# Fitting an Antibody to a Greasy Groove Ringed by Charge

The target is the ATP-dependent RNA helicase HrpB from Cytophagales, possibly a single domain of it. The site poses a mixed chemical problem. A strand and nearby loops offer greasy side chains that favor burial away from water, while acidic and basic residues crowd around them, often side by side. A binder must fill the greasy part and also place each charge near its opposite. The binder here is an antibody Fv, a heavy variable domain (VH) paired with a light one (VL).

Every structure here is a computed model, and each effect on binding is likewise a calculated interface score, not a laboratory result.

Target sequence: MQQWQARVLSLRQWRPQEAWPEVSTERLLATAADWLAPYLRGVRRRDDFKRLELLQILQSSLPWELQQQLARLAPLSLEVPTGSQIRLEYRPDGSPPILAVRLQEVFGLLETPRINEDHTPVLMHLLSPGYRPVQVTQDLHSFWKNGYAEVRKEIRGRYPKHHWPEDPWTAEAVRGVKRKK

Starting design: VH: EVQLVESGAEVKKPGASVKVSCKASGYKFTNYILHWVRQAPGQRLEWMGWILPGEERTKYSQKFQDRVTITRDTSASTAYMELSSLRSEDTAIYYCARELGRTISSSSYLRRSNRFYWGQGTLVTVSS VL: QSALTQPASVSGSPGQSITISCTGTSSDHGPLDYASWFQQHPGKAPKLMLYDGKPDSSGVSSRFSGSKSGNTASLTISGLQAEDEADYYCSSTTDEGQRVFGGGTKLTVL

The two are predicted to dock like this:
């Protein structure tokens, strides 16, 4: 629910020439007679209210053209080099969406990912294998160049069973520890 | 559409140098690794080095590091490989190849293709 | 010599499956590296078949697949066809960013 709202509000801000609606919680409550009321026919009991799929109703309230564009312009997740599907965290103020991903899963990635037809770079939260913050950046290339070597020195000590290549531009991305087979 | 267009065939004498060019189009030249790889007649592929053109960051094969220099001209989207002190065993086809690296995708976006794209090759012949 | 070892040749009959191995030395190649694979027909530039063990997104038949066990990456070609007759090279990258090619394997289709 909140992520759907944040995606639409973000697109409204990023693409002001398109008809993305105002879907803040405050606005939705104020306009409930318009978007919710058509679906209240036949609702007479509390159990009938539990059967309402509010997210589905809101998704259907978008113009058809915008429904088709929402997944393309503001995707729910990105597939990172390891094949993992990582959810994007959108914010309703139109800040860059957050991609929180372990550093090891993005080795070999040369550019910061972009959405919104390549106009919006994501904010990368690079994490340790234990999902602790390591680096926040919108410029992955600069991090590889200027920051990774120091991170590598520190993180090797805390995670010695994981693979920490000297050259992050060419390395294989991995999910797990370095294992003998 | 990615294209890598290499310079024409060269004939050189032993002791000379050769500079092969590779003009790139169809992608952001500065952002991706471009390799130089050679192949002598009937022989295996030999990696010579790569460049990341935006920063002119290079890596060289230990075999070639004393004789090879890889450079670029970003305004022309062109990379260069110069091999010095040529010998007859340097007779080979010299390829440039662009490696896109690992990528990000979503169910709504097509995954980028041609992750490792090769130029047509440049024959360099070294003979007396 | 290359740090990636391939057999010099392999052969198979049409319709069979064949596997080409690519074995790295020691930990420098990392046990998680799937290798990339290139096909080269005579007189042609190499063509990427597998990137990190998976088919390249365009023009590569699903008959080509990759696997890895220990320090050995493998290319498997199922349903062997005459046009698969070519040289095949594996390749990977060291920790220091060096690209390495195997010695190549000549595939003959009988």
């Amino acid at each position: 629910m909140q992520q759907w709202q944040a995606r639409v509000l973000s697109l409204r801000q990023w693409r002001p020439q398109e008809a993305w609606p105002e879907v803040s919680t405050e606005r939705l409550l104020a306009t409930a007679a318009d978007w919710l009321a058509p679906y209240l026919r036949g609702v007479r009991r509390r159990d009938d209210f539990k059967r309402l799929e509010l997210l589905q109703i809101l998704q259907s309230s978008l113009p058809w053209e915008l429904q088709q564009q929402l997944a393309r312009l503001a995707p729910l997740s990105l597939e990172v080099p390891t094949g993992s599907q990582i959810r994007l965290e959108y914010r309703p103020d139109g800040s860059p969406p957050i991609l929180a991903v372990r550093l090891q899963e993005v080795f070999g990635l040369l550019e910061t990912p972009r959405i919104n037809e390549d106009h919006t770079p994501v904010l990368m939260h690079l994490l340790s294998p234990g999902y602790r913050p390591v680096q926040v950046t919108q410029d992955l290339h600069s991090f590889w160049k200027n920051g990774y070597a120091e991170v590598r020195k520190e993180i090797r000590g805390r995670y010695p069973k994981h693979h920490w290549p000297e050259d992050p531009w060419t390395a294989e991305a991995v999910r797990g520890v370095k294992r003998k087979k | 559409e990615v294209q890598l267009v290499e310079s024409g065939a060269e004939v050189k004498k032993p002791g000379a140098s050769v500079k092969v060019s590779c003009k790139a189009s169809g992608y952001k030249f500065t952002n991706y690794i471009l390799h130089w790889v050679r192949q002598a007649p009937g022989q295996r592929l030999e990696w010579m080095g790569w460049i990341l053109p935006g920063e002119e960051r290079t890596k060289y094969s230990q075999k070639f590091q004393d004789r090879v220099t890889i450079t670029r001209d970003t305004s022309a989207s062109t990379a260069y490989m110069e091999l010095s002190s040529l010998r007859s065993e340097d007779t080979a086809i010299y390829y440039c190849a662009r490696e896109l690296g690992r990528t990000i995708s979503s169910s709504s976006y097509l995954r980028r293709s041609n992750r490792f794209y090769w130029g047509q090759g440049t024959l360099v012949t070294v003979s007396s | 010599q290359s740090a990636l070892t391939q057999p010099a040749s392999v052969s198979g009959s049409p319709g069979q499956s064949i596997t080409i191995s690519c074995t790295g030395t020691s930990s420098d190649h990392g046990p998680l590296d799937y290798a990339s694979w290139f096909q080269q027909h005579p007189g042609k530039a190499p063509k990427l078949m597998l990137y990190d063990g998976k088919p390249d997104s365009s023009g590569v038949s699903s008959r080509f697949s990759g696997s890895k066990s220990g320090n050995t990456a493998s290319l498997t070609i199922s349903g062997l066809q005459a046009e698969d007759e070519a040289d095949y090279y594996c390749s990977s990258t060291t920790d220091e960013g060096q690209r390495v090619f195997g010695g190549g394997t000549k595939l003959t289709v009988l």

Numbering runs sequentially along each chain. In the starting model, VH I104 sits against target residues L78, V80, L109 and P113, the greasy heart of the site. VH R102 reaches P81 and G108, and the light chain lies along H163, E166 and E172. The starting design is the first template; a variant replaces it only if it comes out ahead.

## The CDR-L1 edge near R179

Trial 1 makes one mutation, VL P31L. In the template, P31 in CDR-L1 rests against target R179. Predicted affinity decreases sharply, and the template stays. With L31 the model no longer settles on a way of docking, so there are no new contacts to read. Both residues are nonpolar, and the contacts do not explain so large an effect.

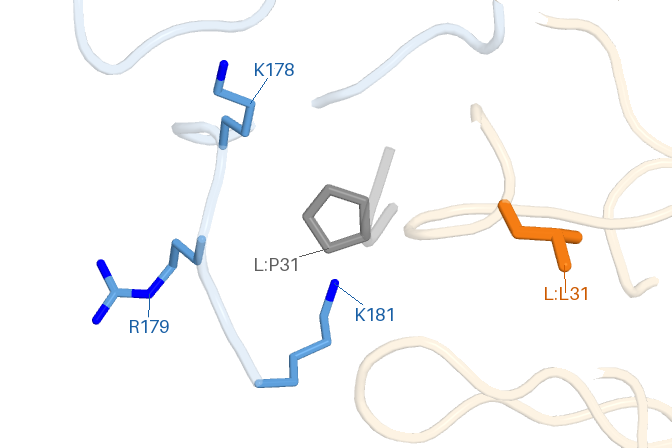
VL P31L laid onto the earlier design's pose, near target residues K178, R179 and K181, with the old side chain gray, the new one orange and the target blue. Throughout, dashed lines are the polar contacts of just the one model drawn; the text counts only contacts that most of the models share.

## Polar contacts at E111, E79 and E166

Trial 2 combines VH N31H + VH S105Y + VL E96Y. N31 hydrogen-bonds to target E111, S105 pairs backbone to backbone with E79, and E96 holds its negative charge near E166, which is also negative. The variant is expected to be a much weaker binder, so the template is kept. H31 only grazes L110 and H141, while Y105 keeps the backbone pairing and adds contact with E79. Y96 skims E166 and D167. VL K54 gains a salt bridge with E79, but VH E55 loses its own with K145. Lost polar contacts may contribute, though the three mutations cannot be separated.

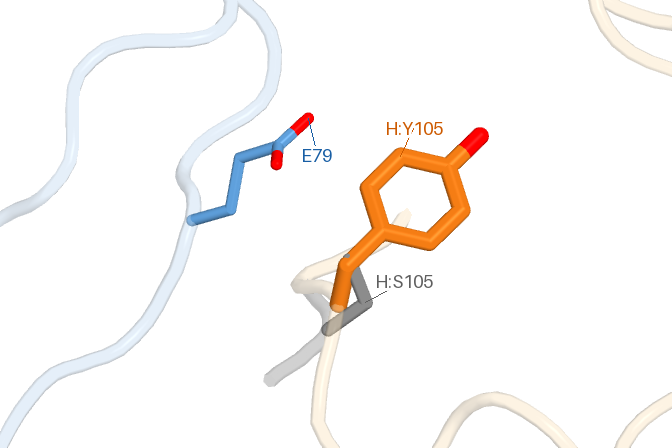
VH S105Y beside target residue E79.

## The light-chain loops along H163 and E172

Trial 3 tests VL L32I + VL D33V + VL D95N. L32 brushes target E172. D33 makes a backbone hydrogen bond to E172 while its acidic side chain sits near that residue's like charge. D95, in CDR-L3, hydrogen-bonds to H163, touches P165 and pairs through its backbone with E166 and D167. The predicted effect is strongly negative, and the template is unchanged. None of the three new residues has a reliable placement. D95N removes a negative charge beside H163, which may matter, but its companions could be responsible too.

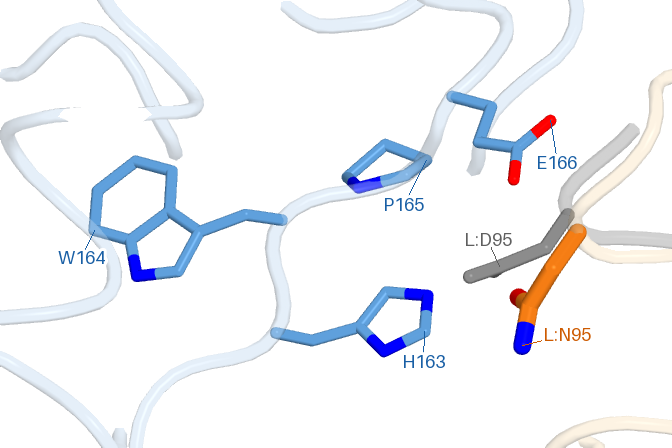
VL D95N laid onto the earlier design's pose, near target residues H163, W164, P165 and E166.

Trial 4 brings together VH S108K + VL L32F + VL T94I. S108, in CDR-H3, sits against target A71 and hydrogen-bonds to its backbone; L32 brushes E172, and T94 has no lasting contact. The variant comes out far behind in the prediction and is set aside. Again the docking is unresolved. K108 would put a long, charged side chain where a small one touched alanine, a plausible but unisolated cause.

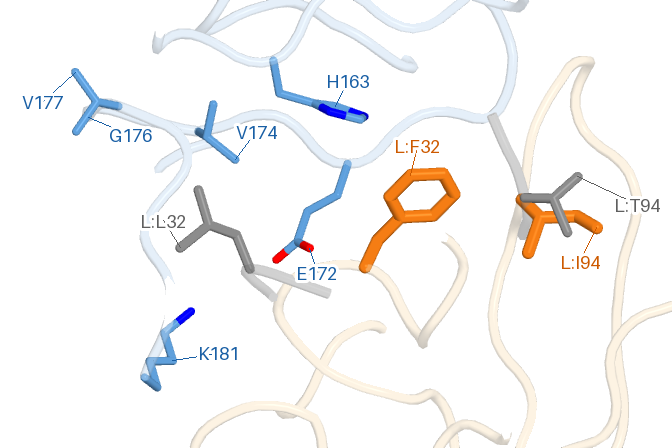
VL L32F and T94I laid onto the earlier design's pose, near target residues H163, E172, V174, G176, V177 and K181.

## CDR-H2 opposite H141 and K145

Trial 5 makes VH E55D alone. E55 hydrogen-bonds to target H141, rests against H141 and K145, and forms a salt bridge with K145. Here predicted affinity increases, and D55 is carried into the new template. The shorter acid keeps the hydrogen bond and the salt bridge but gives up the closer side-chain packing. VL D52 also moves near the like charge of E172. These contacts alone do not account for the gain; they show only that the smaller side chain can retain the key polar links.

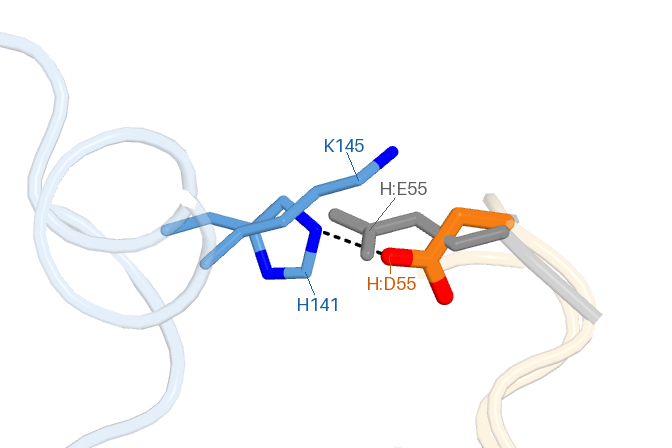
VH E55D beside target residues H141 and K145.

## CDR-H3 from A71 to T170

Trial 6 joins VH E56D + VH R102K + VH S108G. E56 has no lasting contact. R102 touches target P81 and G108, pairs with G108 through its backbone, and uses its side chain to hydrogen-bond to the backbones of T170 and A171. S108 rests on A71. The variant is expected to be a far weaker binder, and the template with D55 remains. The binder shifts: K102 keeps P81 and G108 but loses the links to T170 and A171, while G108 of VH pairs with E79 through its backbone. VH S106 reaches E117 and D118, but VH Y32 loses E111. Lysine keeps arginine's charge but not all of its polar contacts, one possible reason among the three mutations.

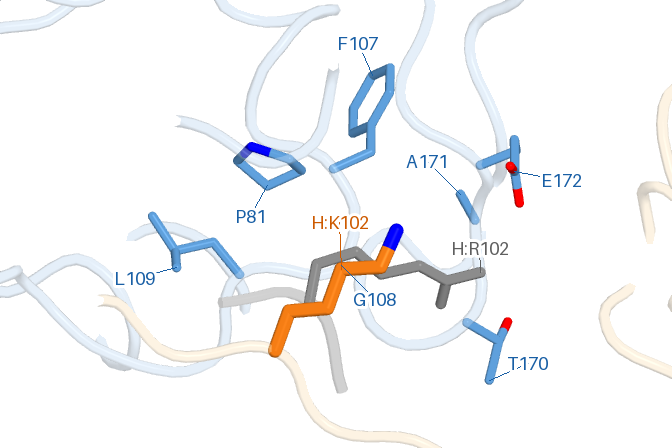
VH R102K near target residues P81, F107, G108, L109, T170, A171 and E172.

## Aromatic side chains in CDR-L1

Trial 7 tries VL L32W + VL Y34W + VL T93V. L32 grazes target E172 and R179, Y34 grazes E172, and T93 sits against T170. Predicted affinity decreases, though less severely than in the previous trial, and the template holds. W32 gains nothing clear, W34 makes firmer contact with E172, and V93 stays on T170. Elsewhere, VL D95 loses its contact with P165 and its side-chain hydrogen bond to the backbone of E166. The added bulk may disturb this neighboring loop.

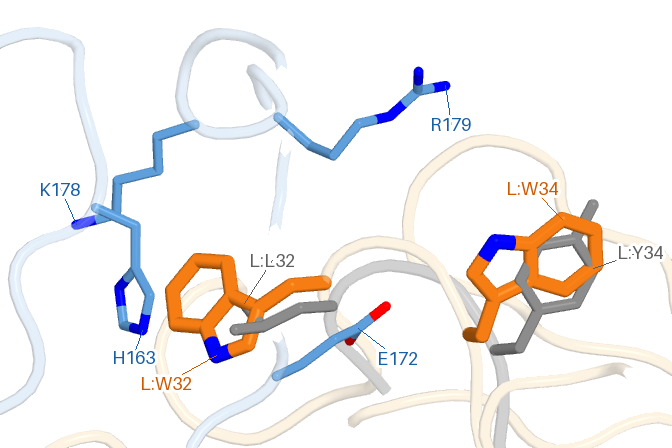
VL L32W and Y34W near target residues H163, E172, K178 and R179.

## The heavy-chain loops, from E111 to P81

Trial 8 groups VH N31S + VH S108G + VL A35V. In the current template N31 only grazes target L110 and E111, S108 touches A71, and A35 has no lasting contact. The variant comes out ahead in the prediction, so S31, G108 and V35 join D55 in the template. The pose shifts, and G108 pairs backbone to backbone with E79. VH K28 forms a salt bridge with E111 as Y32 lets go of it; VH I33 moves from L110 to W169, and VH L52 takes up L110. The new pairing of opposite charges may help, but no single mutation can claim the gain.

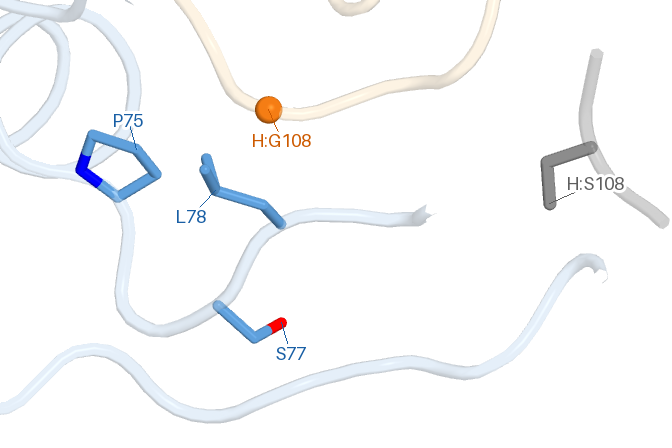
VH S108G, with the old binder laid onto the new pose, near target residues P75, S77 and L78.

Trial 9 combines VH L52P + VH R112Y + VL H29E. L52 covers target L110, R112 hydrogen-bonds to the backbone of P81, and H29 hydrogen-bonds to H163 while resting on it and K178. The predicted effect is strongly negative; the template does not change. The model gives no dependable docking for the variant. R112Y removes a positive charge and L52P shrinks a greasy side chain, but the trial cannot say which change matters.

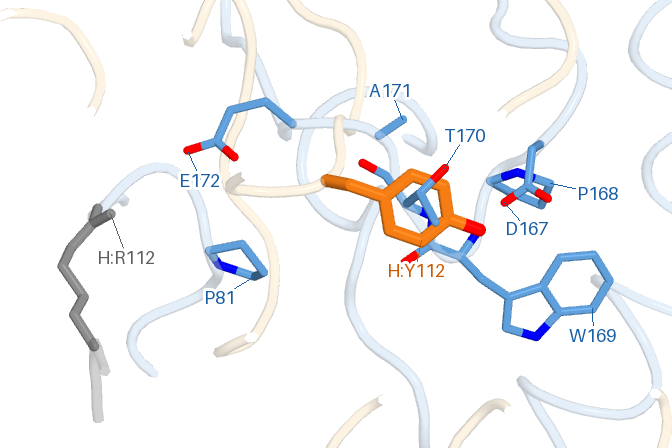
VH R112Y laid onto the earlier design's pose, near target residues P81, D167, P168, W169, T170, A171 and E172.

## CDR-L3 beside E166

Trial 10 makes VL E96S alone. E96 holds a negative charge near that of target E166. The predicted effect is neutral, and the template keeps E96. S96 lightly touches E166 and D167, while VH R112 loses its hydrogen bond to the backbone of P81. Relief from like charges may be offset by that loss.

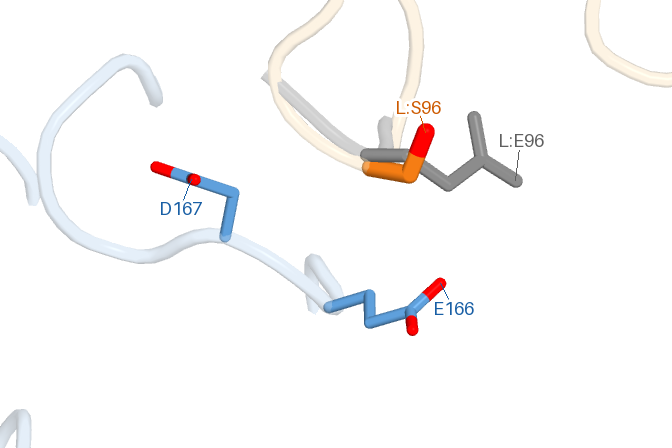
VL E96S beside target residues E166 and D167.

## The greasy center and the basic rim

Trial 11 pairs VH I104Y with VL D28E + VL H29S. I104 covers target L78, V80, L109 and P113; D28 bridges to K178 and K181; H29 contacts H163 and K178. The variant is expected to be a weaker binder and is not adopted. Y104 gains a hydrogen bond to the backbone of E79 but leaves L78 and V80. E28 and S29 keep no lasting contact. VH R112 bridges to E79, yet VH S106 loses I115 and D118, and VH G108 loses its pairing with E79. A more polar side chain in a greasy pocket is a likely drawback, alongside the lost light-chain contacts.

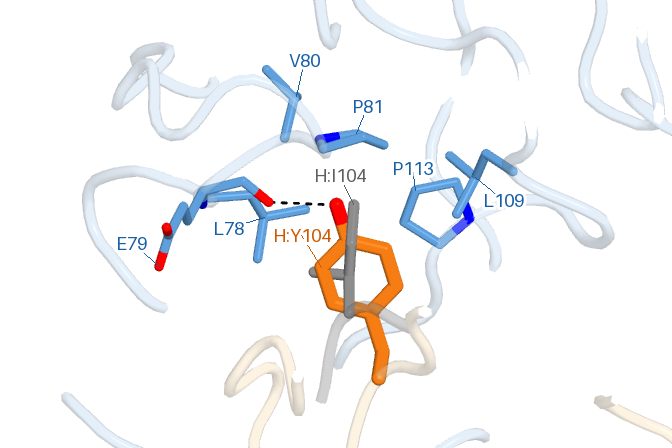
VH I104Y near target residues L78, E79, V80, P81, L109 and P113.

Trial 12 unites VL Y34W + VL D95Y + VL G97Y. Y34 rests against target E172 and R179. D95 now forms a salt bridge with R152, besides its links to H163, P165, E166 and D167. G97 grazes D167 and T170. Predicted affinity decreases sharply, leaving the template in place. No trustworthy pose emerges. D95Y deletes the charge that pairs with R152, a plausible cause, though the two other bulky replacements cloud it.

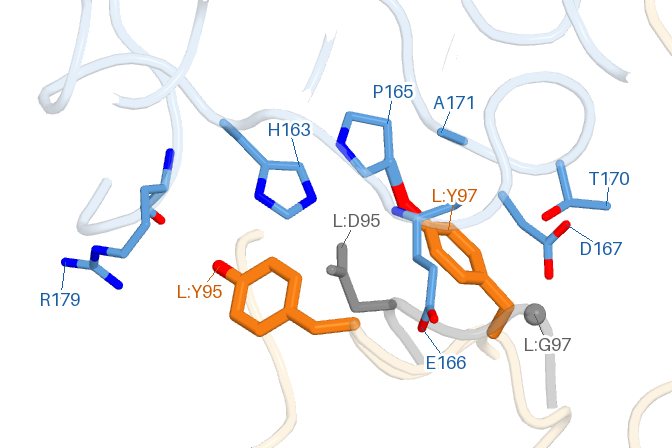
VL D95Y and G97Y laid near target residues H163, P165, E166, D167, T170, A171 and R179.

## CDR-H3 at E172 and the acidic loop

Trial 13 makes VH R102A alone. In this template R102 rests on target P81 and forms a salt bridge with E172. The variant falls far behind in the prediction, and R102 stays. The modelled complex loses its defined docking. Alanine has neither the positive charge nor the length of arginine, which probably explains much of the effect.

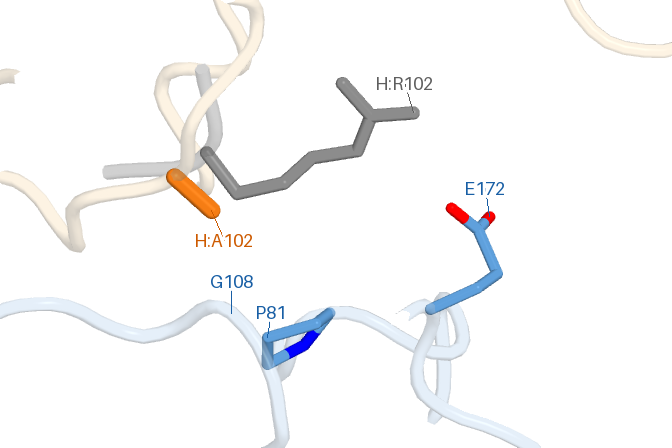
VH R102A near target residues P81, G108 and E172.

Trial 14 gathers VH S106H + VH S107G + VH L110Y. S106 touches target I115, E117 and D118, and S107 touches R72. L110 makes a backbone hydrogen bond to E79 and covers E79, V80 and P81. The variant is expected to be a much weaker binder, so the template stands. H106 merely skims R72 and R114, while G107 and Y110 hold nothing lasting. VH R112 loses P81, and VL D28 and H29 lose links to K178 and H163. Replacing greasy L110 with a larger, more polar residue may be part of the cause.

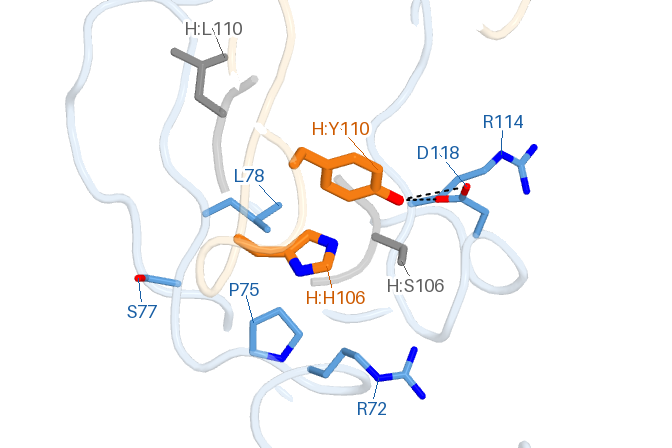
VH S106H and L110Y, with the old binder laid onto the new pose, near target residues R72, P75, S77, L78, R114 and D118.

The best design overall is therefore the template from trial 8, carrying VH N31S, E55D and S108G with VL A35V. It is predicted to bind far more strongly than the starting design.

Final design: VH: EVQLVESGAEVKKPGASVKVSCKASGYKFTSYILHWVRQAPGQRLEWMGWILPGDERTKYSQKFQDRVTITRDTSASTAYMELSSLRSEDTAIYYCARELGRTISSSGYLRRSNRFYWGQGTLVTVSS VL: QSALTQPASVSGSPGQSITISCTGTSSDHGPLDYVSWFQQHPGKAPKLMLYDGKPDSSGVSSRFSGSKSGNTASLTISGLQAEDEADYYCSSTTDEGQRVFGGGTKLTVL

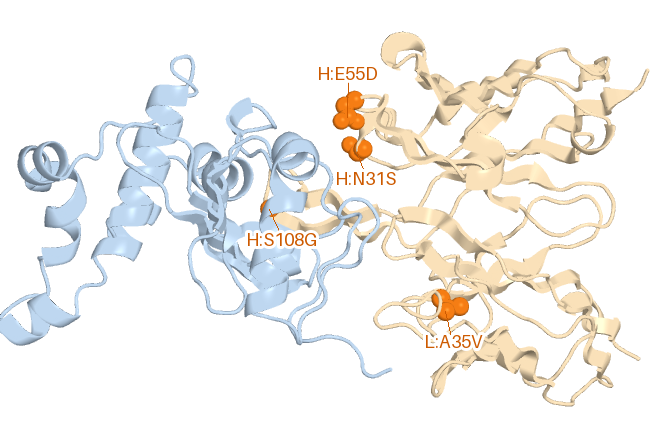
The whole final complex, with the target pale blue, the binder pale orange and the side chains that differ from the start shown as orange spheres.

## What this target wants from a binder

The predictions favor a heavy chain that supplies both grease and positive charge. VH 102 is the clearest case: arginine rests on P81 and bridges to E172, and alanine alone is strongly disfavored. Lysine also fared badly, though in company. VH 104 and 110 appear to want greasy, nonaromatic side chains against L78, V80, P81, L109 and P113; tyrosine did poorly at each, again alongside other mutations.

At VH 55, a short acid is favored over a longer one, and in the final model it contacts H141. Glycine at VH 108 permits backbone pairing with E79, but it appears in both a favored and a disfavored combination, so its own value is unsettled.

On the light chain, an acid at VL 95 suits H163 and R152; both replacements failed in combinations. Acidic D28 faces K178 and K181, and H29 meets H163. Proline at VL 31 is worth keeping, although the contacts do not say why. VL 96 tolerates serine without clear gain or loss.

The predictions advise against removing the charge at VH 102, and urge caution with polar aromatics in the greasy center and added bulk at VL 32, 34 and 97. Those last cautions rest on grouped mutations, so single changes would be the way to test them.